Interviewer: The starting design is a nanobody against a bacterial DUF5615 domain-containing protein.

The target sequence is: MKIIIDECLPKRITQFFPDDEVWTVPQIGLSGSTDKILLEELDIRNVEVFITIDGNIEYQQQFKNRVFGTIVIRAVSNHFSDLSHSKNALVEAVKNVSSGNVIRVSL

The nanobody sequence is: QVQLQESGGGLVQAGGSLRLSCAASGNIFSINLFGWYRQAPGKEREFVASITDGGSTNYADSVKGRFTISRDNAKNTVYLQMNSLKPEDTAVYYCAVWEIDEETDFYTIPYWGQGTQVTVSS

Structure prediction before any mutation:
Amino acid sequence: MKIIIDECLPKRITQFFPDDEVWTVPQIGLSGSTDKILLEELDIRNVEVFITIDGNIEYQQQFKNRVFGTIVIRAVSNHFSDLSHSKNALVEAVKNVSSGNVIRVSL
Amino acid sequence: QVQLQESGGGLVQAGGSLRLSCAASGNIFSINLFGWYRQAPGKEREFVASITDGGSTNYADSVKGRFTISRDNAKNTVYLQMNSLKPEDTAVYYCAVWEIDEETDFYTIPYWGQGTQVTVSS
Repeated sequence: MKIIIDECLPKRITQFFPDDEVWTVPQIGLSGSTDKILLEELDIRNVEVFITIDGNIEYQQQFKNRVFGTIVIRAVSNHFSDLSHSKNALVEAVKNVSSGNVIRVSL
Repeated sequence: QVQLQESGGGLVQAGGSLRLSCAASGNIFSINLFGWYRQAPGKEREFVASITDGGSTNYADSVKGRFTISRDNAKNTVYLQMNSLKPEDTAVYYCAVWEIDEETDFYTIPYWGQGTQVTVSS
């Protein structure tokens, strides 16, 4: 599965998806892009899942009709150790999200 | 502060090759990601290639198969081997570096080099 991790999330989240093609926004050269440009590029590159944090890209309407599904993380803590406790929920959300839809995951 | 110095640019005939280097110096903490970007006159800066500390690479479609990014972690240096050069590759090439904040595991704001000119004549 082709998964893109937003630059506003801890890089080590990529470790949750060892069997997938996972990149961060900086790694694919889209660091500093506006929300509009970023989402358009994800469509062009046939991304399957985009993972972002609540408050970074706020409106579900921006994700409607995208070729990718979106996971929005509601942050309870900034520490990666706390995020690791929610690994299974995040992995399940990635498996279940469909194109143009949004799943919210509380961590 | 991290300081970046690009080198290896110049004038080359179409079909030729160049190798760019970018050496990072100064108060280096932990370089996680090197990137190469380029900007042609009148155009926006565009991504060329990136390489992680673990050696994973990403390339723009326009350069895949012609350009190769590599790094020497002991020298804090990234390279871009550019083969089969085309006039469309003419641009100022910029090196970029991302570090990781150890407490948050987030990328820092990237450091940018001054750029090196590559000119490909037909």

How does it sit?

Designer: The structures are predictions, and every verdict on binding is computed from their interfaces, not measured. Numbering is sequential along each chain, with no antibody scheme.

The binder's CDR3 loop lies along target residues Cys8 to Arg12. Its Phe106 covers Cys8, Leu9 and Pro10, its Asp105 bonds to the target backbone and pairs with Arg12, and its Tyr107 reaches Lys11, Thr24 and Pro26. A second target stretch, Trp23 to Gly29, meets the binder's Leu33 in CDR1, Phe47 in the framework, Trp98 in CDR3 and several CDR2 residues. This design is our first template, meaning the best so far, on which each mutant is built.

Interviewer: What happens with Leu33→Glu, Thr57→Ser, Trp98→Ser and Glu103→Asp in the binder?

Designer: The combination is predicted to be harmful. In the template, Leu33 and Trp98 both rest against the target's Pro26, while the other two hardly reach the target. Losing that nonpolar cover may be the cost, but the mutant has no reliable pose, and no single change can be blamed.

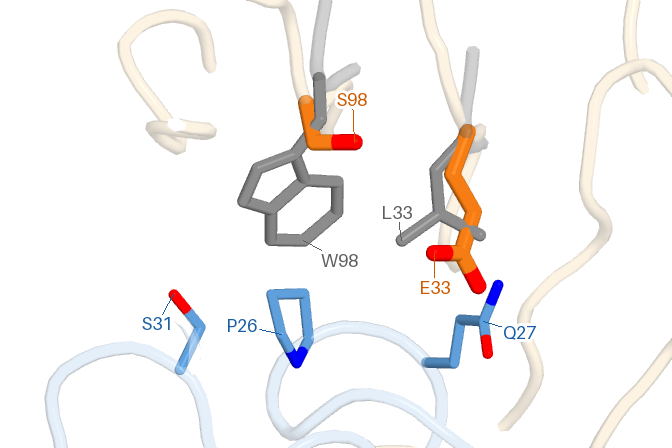
Leu33→Glu and Trp98→Ser are laid onto the template's pose near Pro26, Gln27 and Ser31, with old side chains gray, new ones orange and target residues blue. Dashes in these pictures mark polar contacts in a single prediction; the text counts only contacts that most of the models share.

Interviewer: And Leu33→Ile, Ser50→Gly, Thr52→Ile and Glu103→Trp?

Designer: Together they are predicted to be harmless, with no gain, so the template stays. Ile33 keeps leucine's contacts with target Pro26 and Gln27, and Ile52 adds one with Trp23. Gly50 loses serine's hydrogen bond to the Gln27 backbone, while the binder's Asn32 gains a bond to Gln27. Trp103 makes no lasting contact. Gains and losses may cancel.

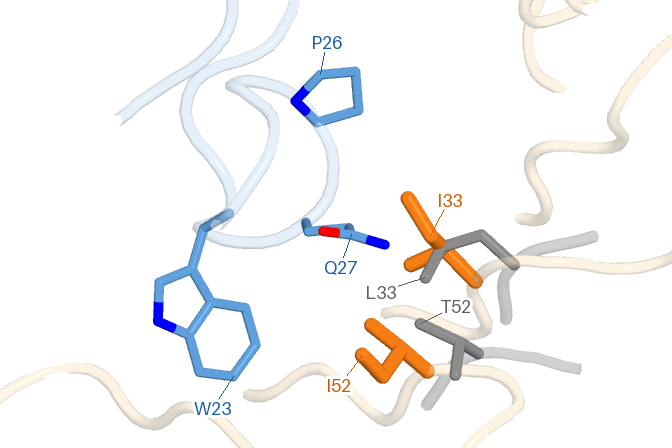
Leu33→Ile and Thr52→Ile are shown with target Trp23, Pro26 and Gln27.

Interviewer: What about Leu33→Thr alone?

Designer: That is predicted to be harmful. The mutant cannot be placed with confidence, but threonine is shorter and more polar than leucine, so it probably covers the target's Pro26 and Gln27 less well.

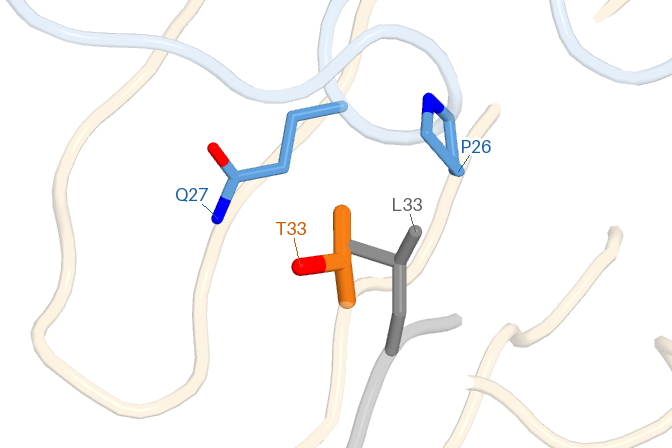
Leu33→Thr is shown beside target Pro26 and Gln27.

Interviewer: How does Asn58→Tyr fare, in CDR2?

Designer: It is predicted to be very helpful, and this mutant becomes the template. Asparagine already touches the target's Trp23 and Ile28. Tyrosine keeps both, adds Gln27 and hydrogen-bonds to Arg45, although the binder's Ser56 slips off Trp23. The ring likely suits this nonpolar patch while carrying its hydroxyl far enough to reach the arginine.

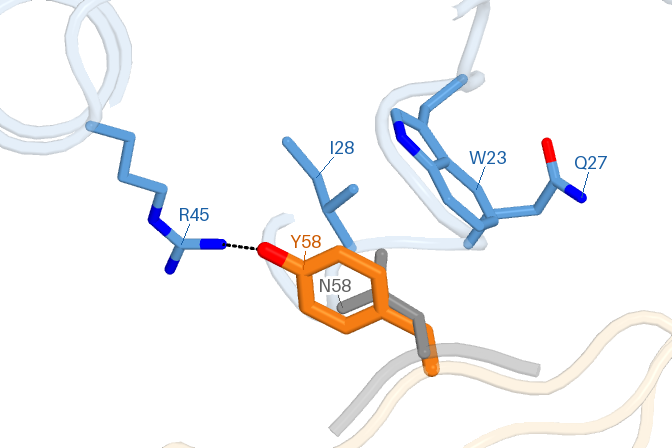
Asn58→Tyr is shown among target Trp23, Gln27, Ile28 and Arg45.

Interviewer: What of Thr52→Val, Tyr58→Gly, Asp105→Asn and Phe106→Tyr?

Designer: This set is predicted to be very harmful. Glycine removes the ring at 58, and asparagine removes the charge that pairs with target Arg12. The other changes alter side chains lying against the target's Gln27 and its Cys8 to Pro10 loop. With no dependable pose, these remain suspects only.

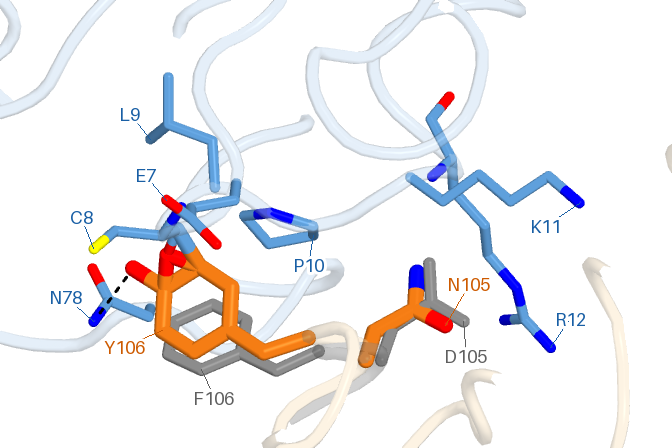
Asp105→Asn and Phe106→Tyr are shown with target Glu7 through Arg12 and Asn78.

Interviewer: And Ser50→Arg, Tyr58→Arg, Ile100→Leu and Thr104→Pro?

Designer: These too are predicted to be very harmful. In the template, Ser50 bonds to the target's Gln27 backbone, Tyr58 bonds to Arg45, Ile100 leans on Lys11, and Thr104 only grazes the surface. Arginine could crowd the first site and repel Arg45 at the second, but no convincing pose emerges to check that.

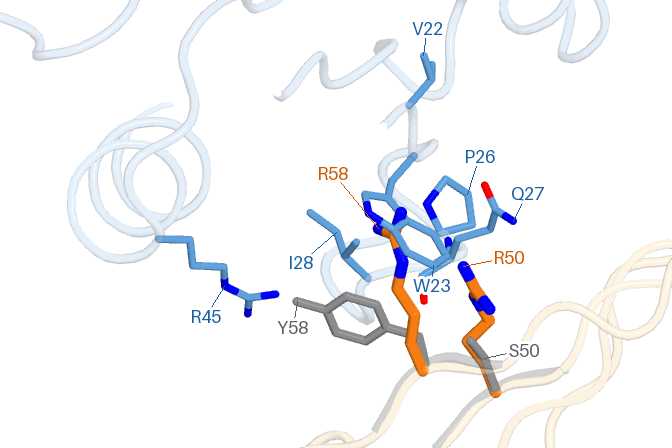
Tyr58→Arg and Ser50→Arg are laid onto the template's pose near target Trp23, Gln27, Ile28 and Arg45.

Interviewer: What does Tyr58→Thr do by itself?

Designer: It is predicted to be very harmful. Threonine bonds to the target's Gln27 backbone, and the binder's Ser56 returns to Trp23, but tyrosine's packing and its bond to Arg45 are gone. Since asparagine also does much worse here, the site seems to reward tyrosine's size and reach.

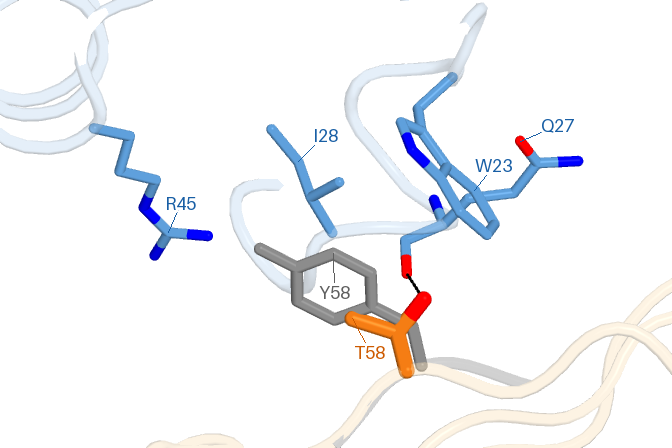
Tyr58→Thr is shown with target Trp23, Gln27, Ile28 and Arg45.

Interviewer: How about Asn32→Asp, in CDR1?

Designer: This change is predicted to be helpful, and it joins Tyr58 in the template. Aspartate has nearly asparagine's shape and still rests against the target's Lys11, but its negative charge adds a salt bridge, the likely source of the gain. Elsewhere, binder Ser56 and Trp98 settle against Trp23 and Pro26 respectively, and Tyr107 gains a hydrogen bond to target Gln27.

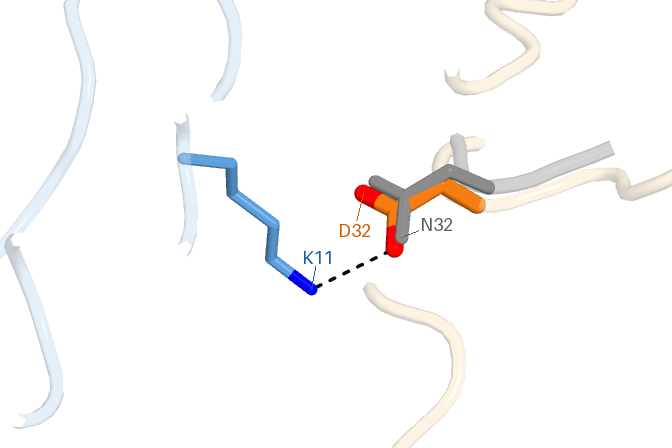
Asn32→Asp is shown beside target Lys11.

Interviewer: And Leu33→Glu alone, next door?

Designer: It is predicted to be very harmful. Glutamate forms a salt bridge with target Lys11 and a hydrogen bond to Gln27, but gives up Pro26, and the binder's Tyr107 loses its own bond to Gln27. Given that threonine also hurts and isoleucine is tolerated in a combination, I infer that nonpolar cover on Pro26 matters more than added polar bonds.

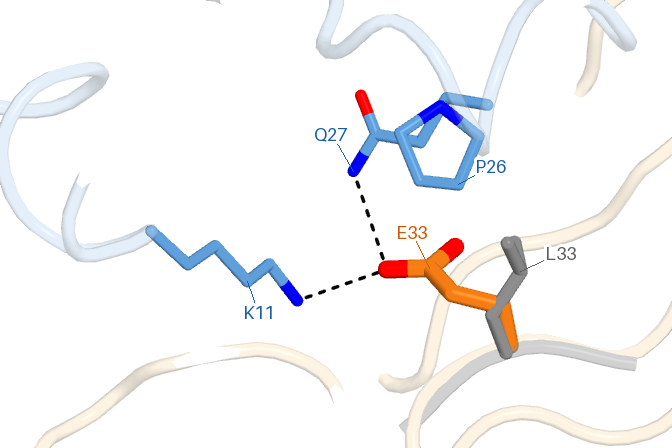
Leu33→Glu is shown with target Lys11, Pro26 and Gln27.

Interviewer: What comes of Thr57→Ile?

Designer: It is predicted to be harmless but no better, so it is left out. Either side chain only brushes the target's Trp23. The binder's Ser56 comes off Trp23, and its Tyr107 loses hydrogen bonds to Thr24 and Gln27, which suggests those particular contacts are dispensable.

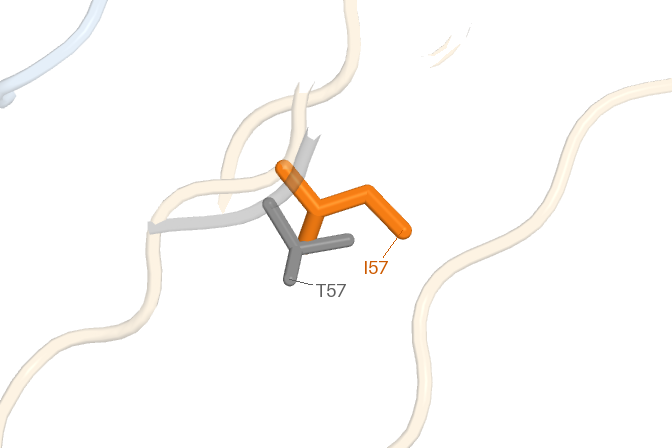
Thr57→Ile is shown, with no target residue near enough to draw.

Interviewer: And Thr52→Tyr, Tyr58→Ile, Thr104→His and Tyr107→Ser?

Designer: As a group they are predicted to be very harmful. They remove two rings, one from the target's Trp23 and Ile28 and the other from Lys11, Thr24 and Pro26, while adding bulk at binder positions 52 and 104. The lost rings are plausible causes, but the pose is uncertain and the effects cannot be separated.

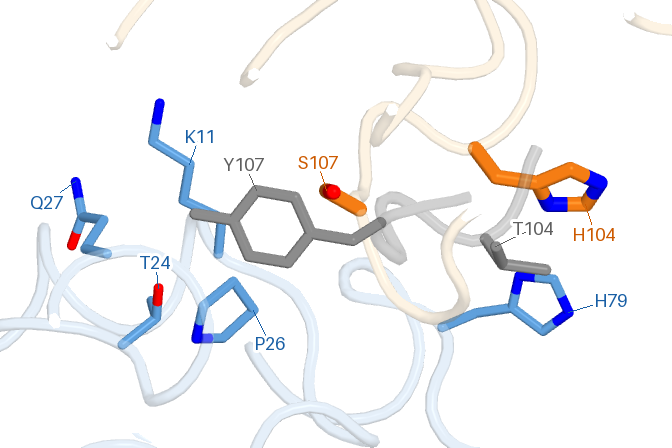
Tyr107→Ser and Thr104→His are shown with target Lys11, Thr24, Pro26, Gln27 and His79.

Interviewer: What about Phe106→Ile, in CDR3?

Designer: That is predicted to be helpful, and it is carried forward. In the template, phenylalanine touches target Leu9, Pro10 and Asn78. Isoleucine keeps these and reaches Cys8 as well, though the binder's Trp98 loses contact with Pro26. A compact, branched side chain may fit this loop more snugly than a flat ring.

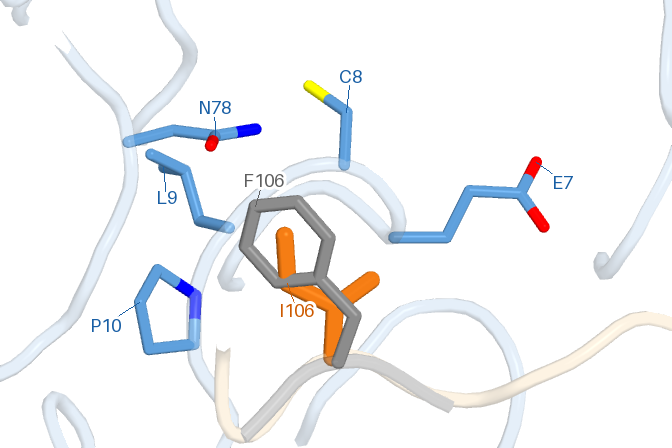
Phe106→Ile is shown against target Glu7, Cys8, Leu9, Pro10 and Asn78.

Interviewer: And Phe34→Met?

Designer: The swap is predicted to be harmless, leaving the template as it is. Neither residue has a steady contact with the target, which fits the lack of effect.

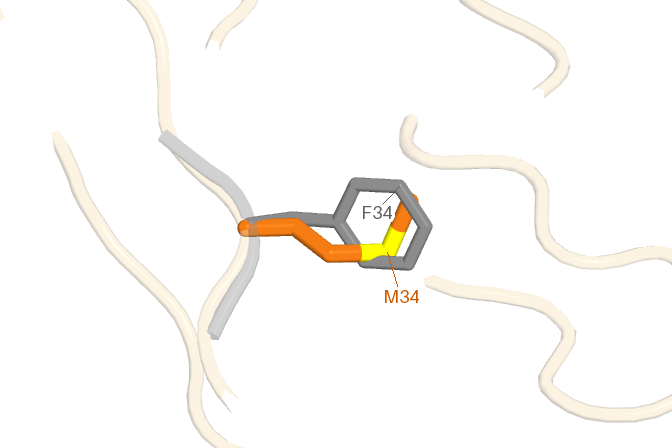
Phe34→Met is shown, with no target residue close enough to include.

Interviewer: How does Asp105→Glu turn out?

Designer: It is also predicted to be harmless, and is not adopted. Glutamate keeps the backbone-to-backbone hydrogen bond with target Lys11 and the salt bridge with Arg12. It loses aspartate's other backbone bonds and its packing against Pro10 and Arg12, touching Phe80 instead. The charge and the backbone pairing may be what count.

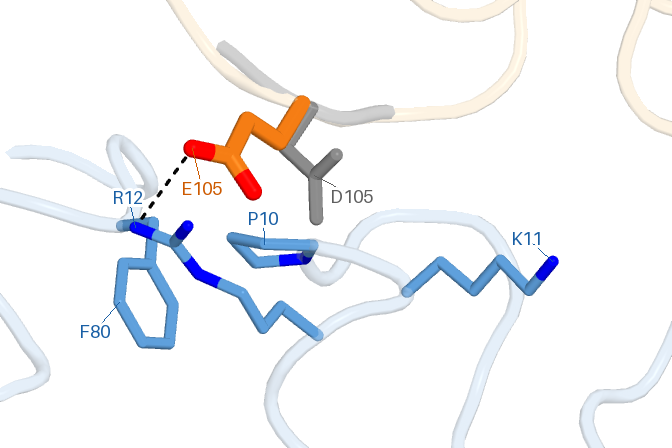
Asp105→Glu is shown with target Pro10, Lys11, Arg12 and Phe80.

Interviewer: What about Ile28→Thr, Gly54→Thr, Ser56→Gly and Ile100→Leu in the binder?

Designer: Together they are predicted to be helpful, and all four enter the template. Positions 28 and 54 make no lasting contact before or after, Gly56 largely lets go of target Trp23, and Leu100 rests on Lys11 as isoleucine does. The binder's Trp98 regains Pro26, while its Ile106 loses Asn78. These contacts do not explain the gain, and no one change can take the credit.

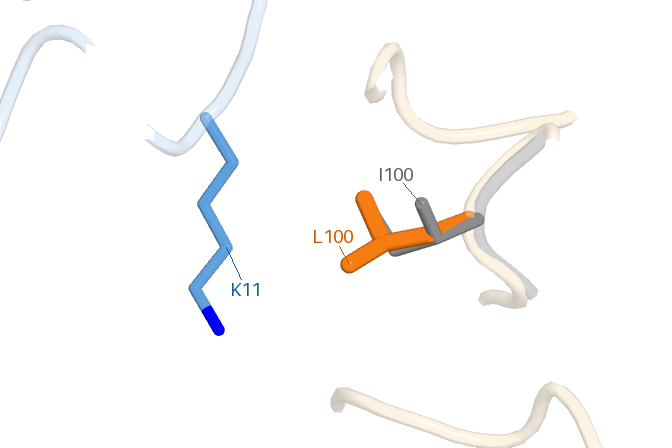
Ile100→Leu is shown beside target Lys11.

Interviewer: And Thr104→Pro on its own?

Designer: It is predicted to be harmful. Where threonine skims the target, proline sits against its His79. Binder Glu103 gains hydrogen bonds to His79 and Ser81, and Ile106 regains Asn78, but Asp32 loses its packing against target Lys11. Rigid proline may shift CDR3 unfavorably, though the contacts give no clear answer.

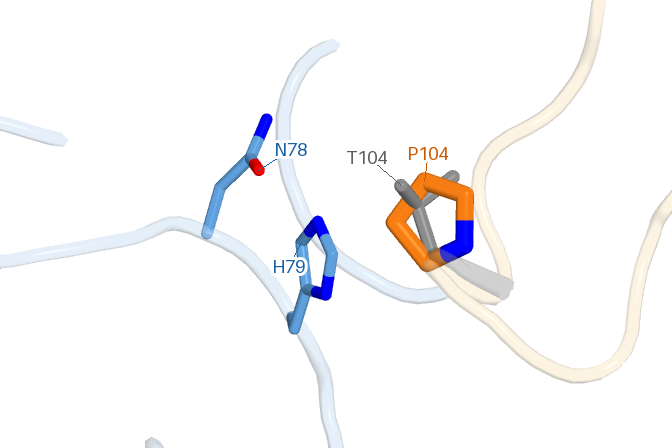
Thr104→Pro is shown near target Asn78 and His79.

Interviewer: What does Ile106→Leu do?

Designer: It is predicted to be harmless, with no advantage, so isoleucine stays. Leucine covers the same target residues, Cys8, Leu9 and Pro10, and the binder's Tyr107 adds packing against Gln27. Either aliphatic side chain appears to suit the loop.

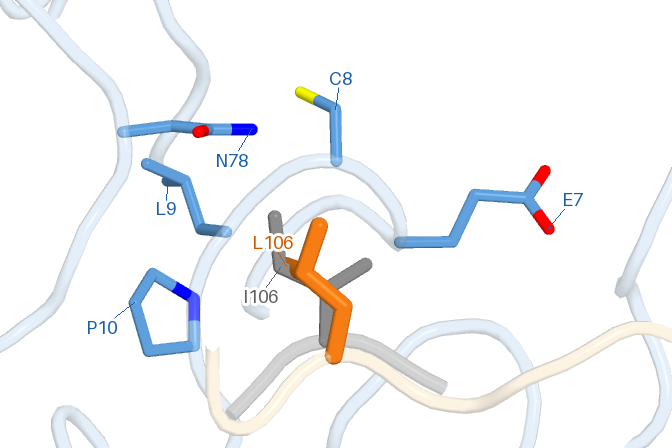
Ile106→Leu is shown with target Glu7, Cys8, Leu9, Pro10 and Asn78.

Interviewer: Which design comes out best overall?

Designer: The one carrying Ile28→Thr, Asn32→Asp, Gly54→Thr, Ser56→Gly, Asn58→Tyr, Ile100→Leu and Phe106→Ile. It is predicted to bind far better than the start, and its interface is modelled with confidence.

Its sequence is: QVQLQESGGGLVQAGGSLRLSCAASGNTFSIDLFGWYRQAPGKEREFVASITDTGGTYYADSVKGRFTISRDNAKNTVYLQMNSLKPEDTAVYYCAVWELDEETDIYTIPYWGQGTQVTVSS

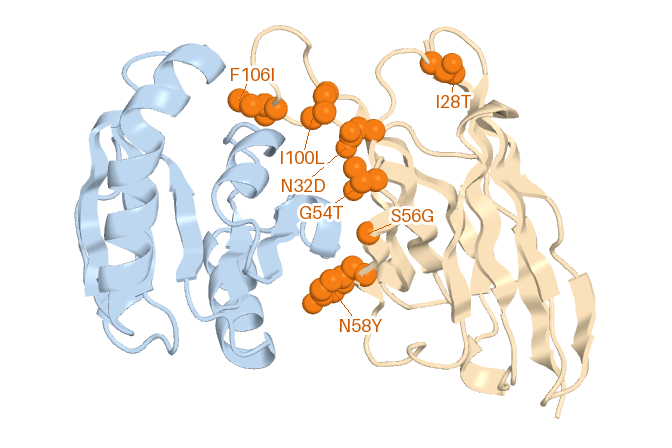
The whole final complex is shown with the target pale blue, the binder pale orange and the side chains that differ from the start as orange spheres.

Interviewer: So what does this target want from a binder?

Designer: The predictions favor tyrosine at binder position 58, covering the target's Trp23 and Ile28 and reaching Arg45. They favor leucine or isoleucine at 33, over Pro26, and at 106, against the Cys8 to Pro10 loop. They also favor acidic residues at 32 and 105, facing Lys11 and Arg12, and in the final model the binder's Asp53 pairs with Lys11 too. Binder Trp98 and Tyr107 help enclose Pro26 and seem worth keeping, though neither is changed alone.

The predictions argue against small residues at 58, polar or charged ones at 33, and proline at 104. A new salt bridge or hydrogen bond appears most useful when the existing nonpolar packing survives alongside it.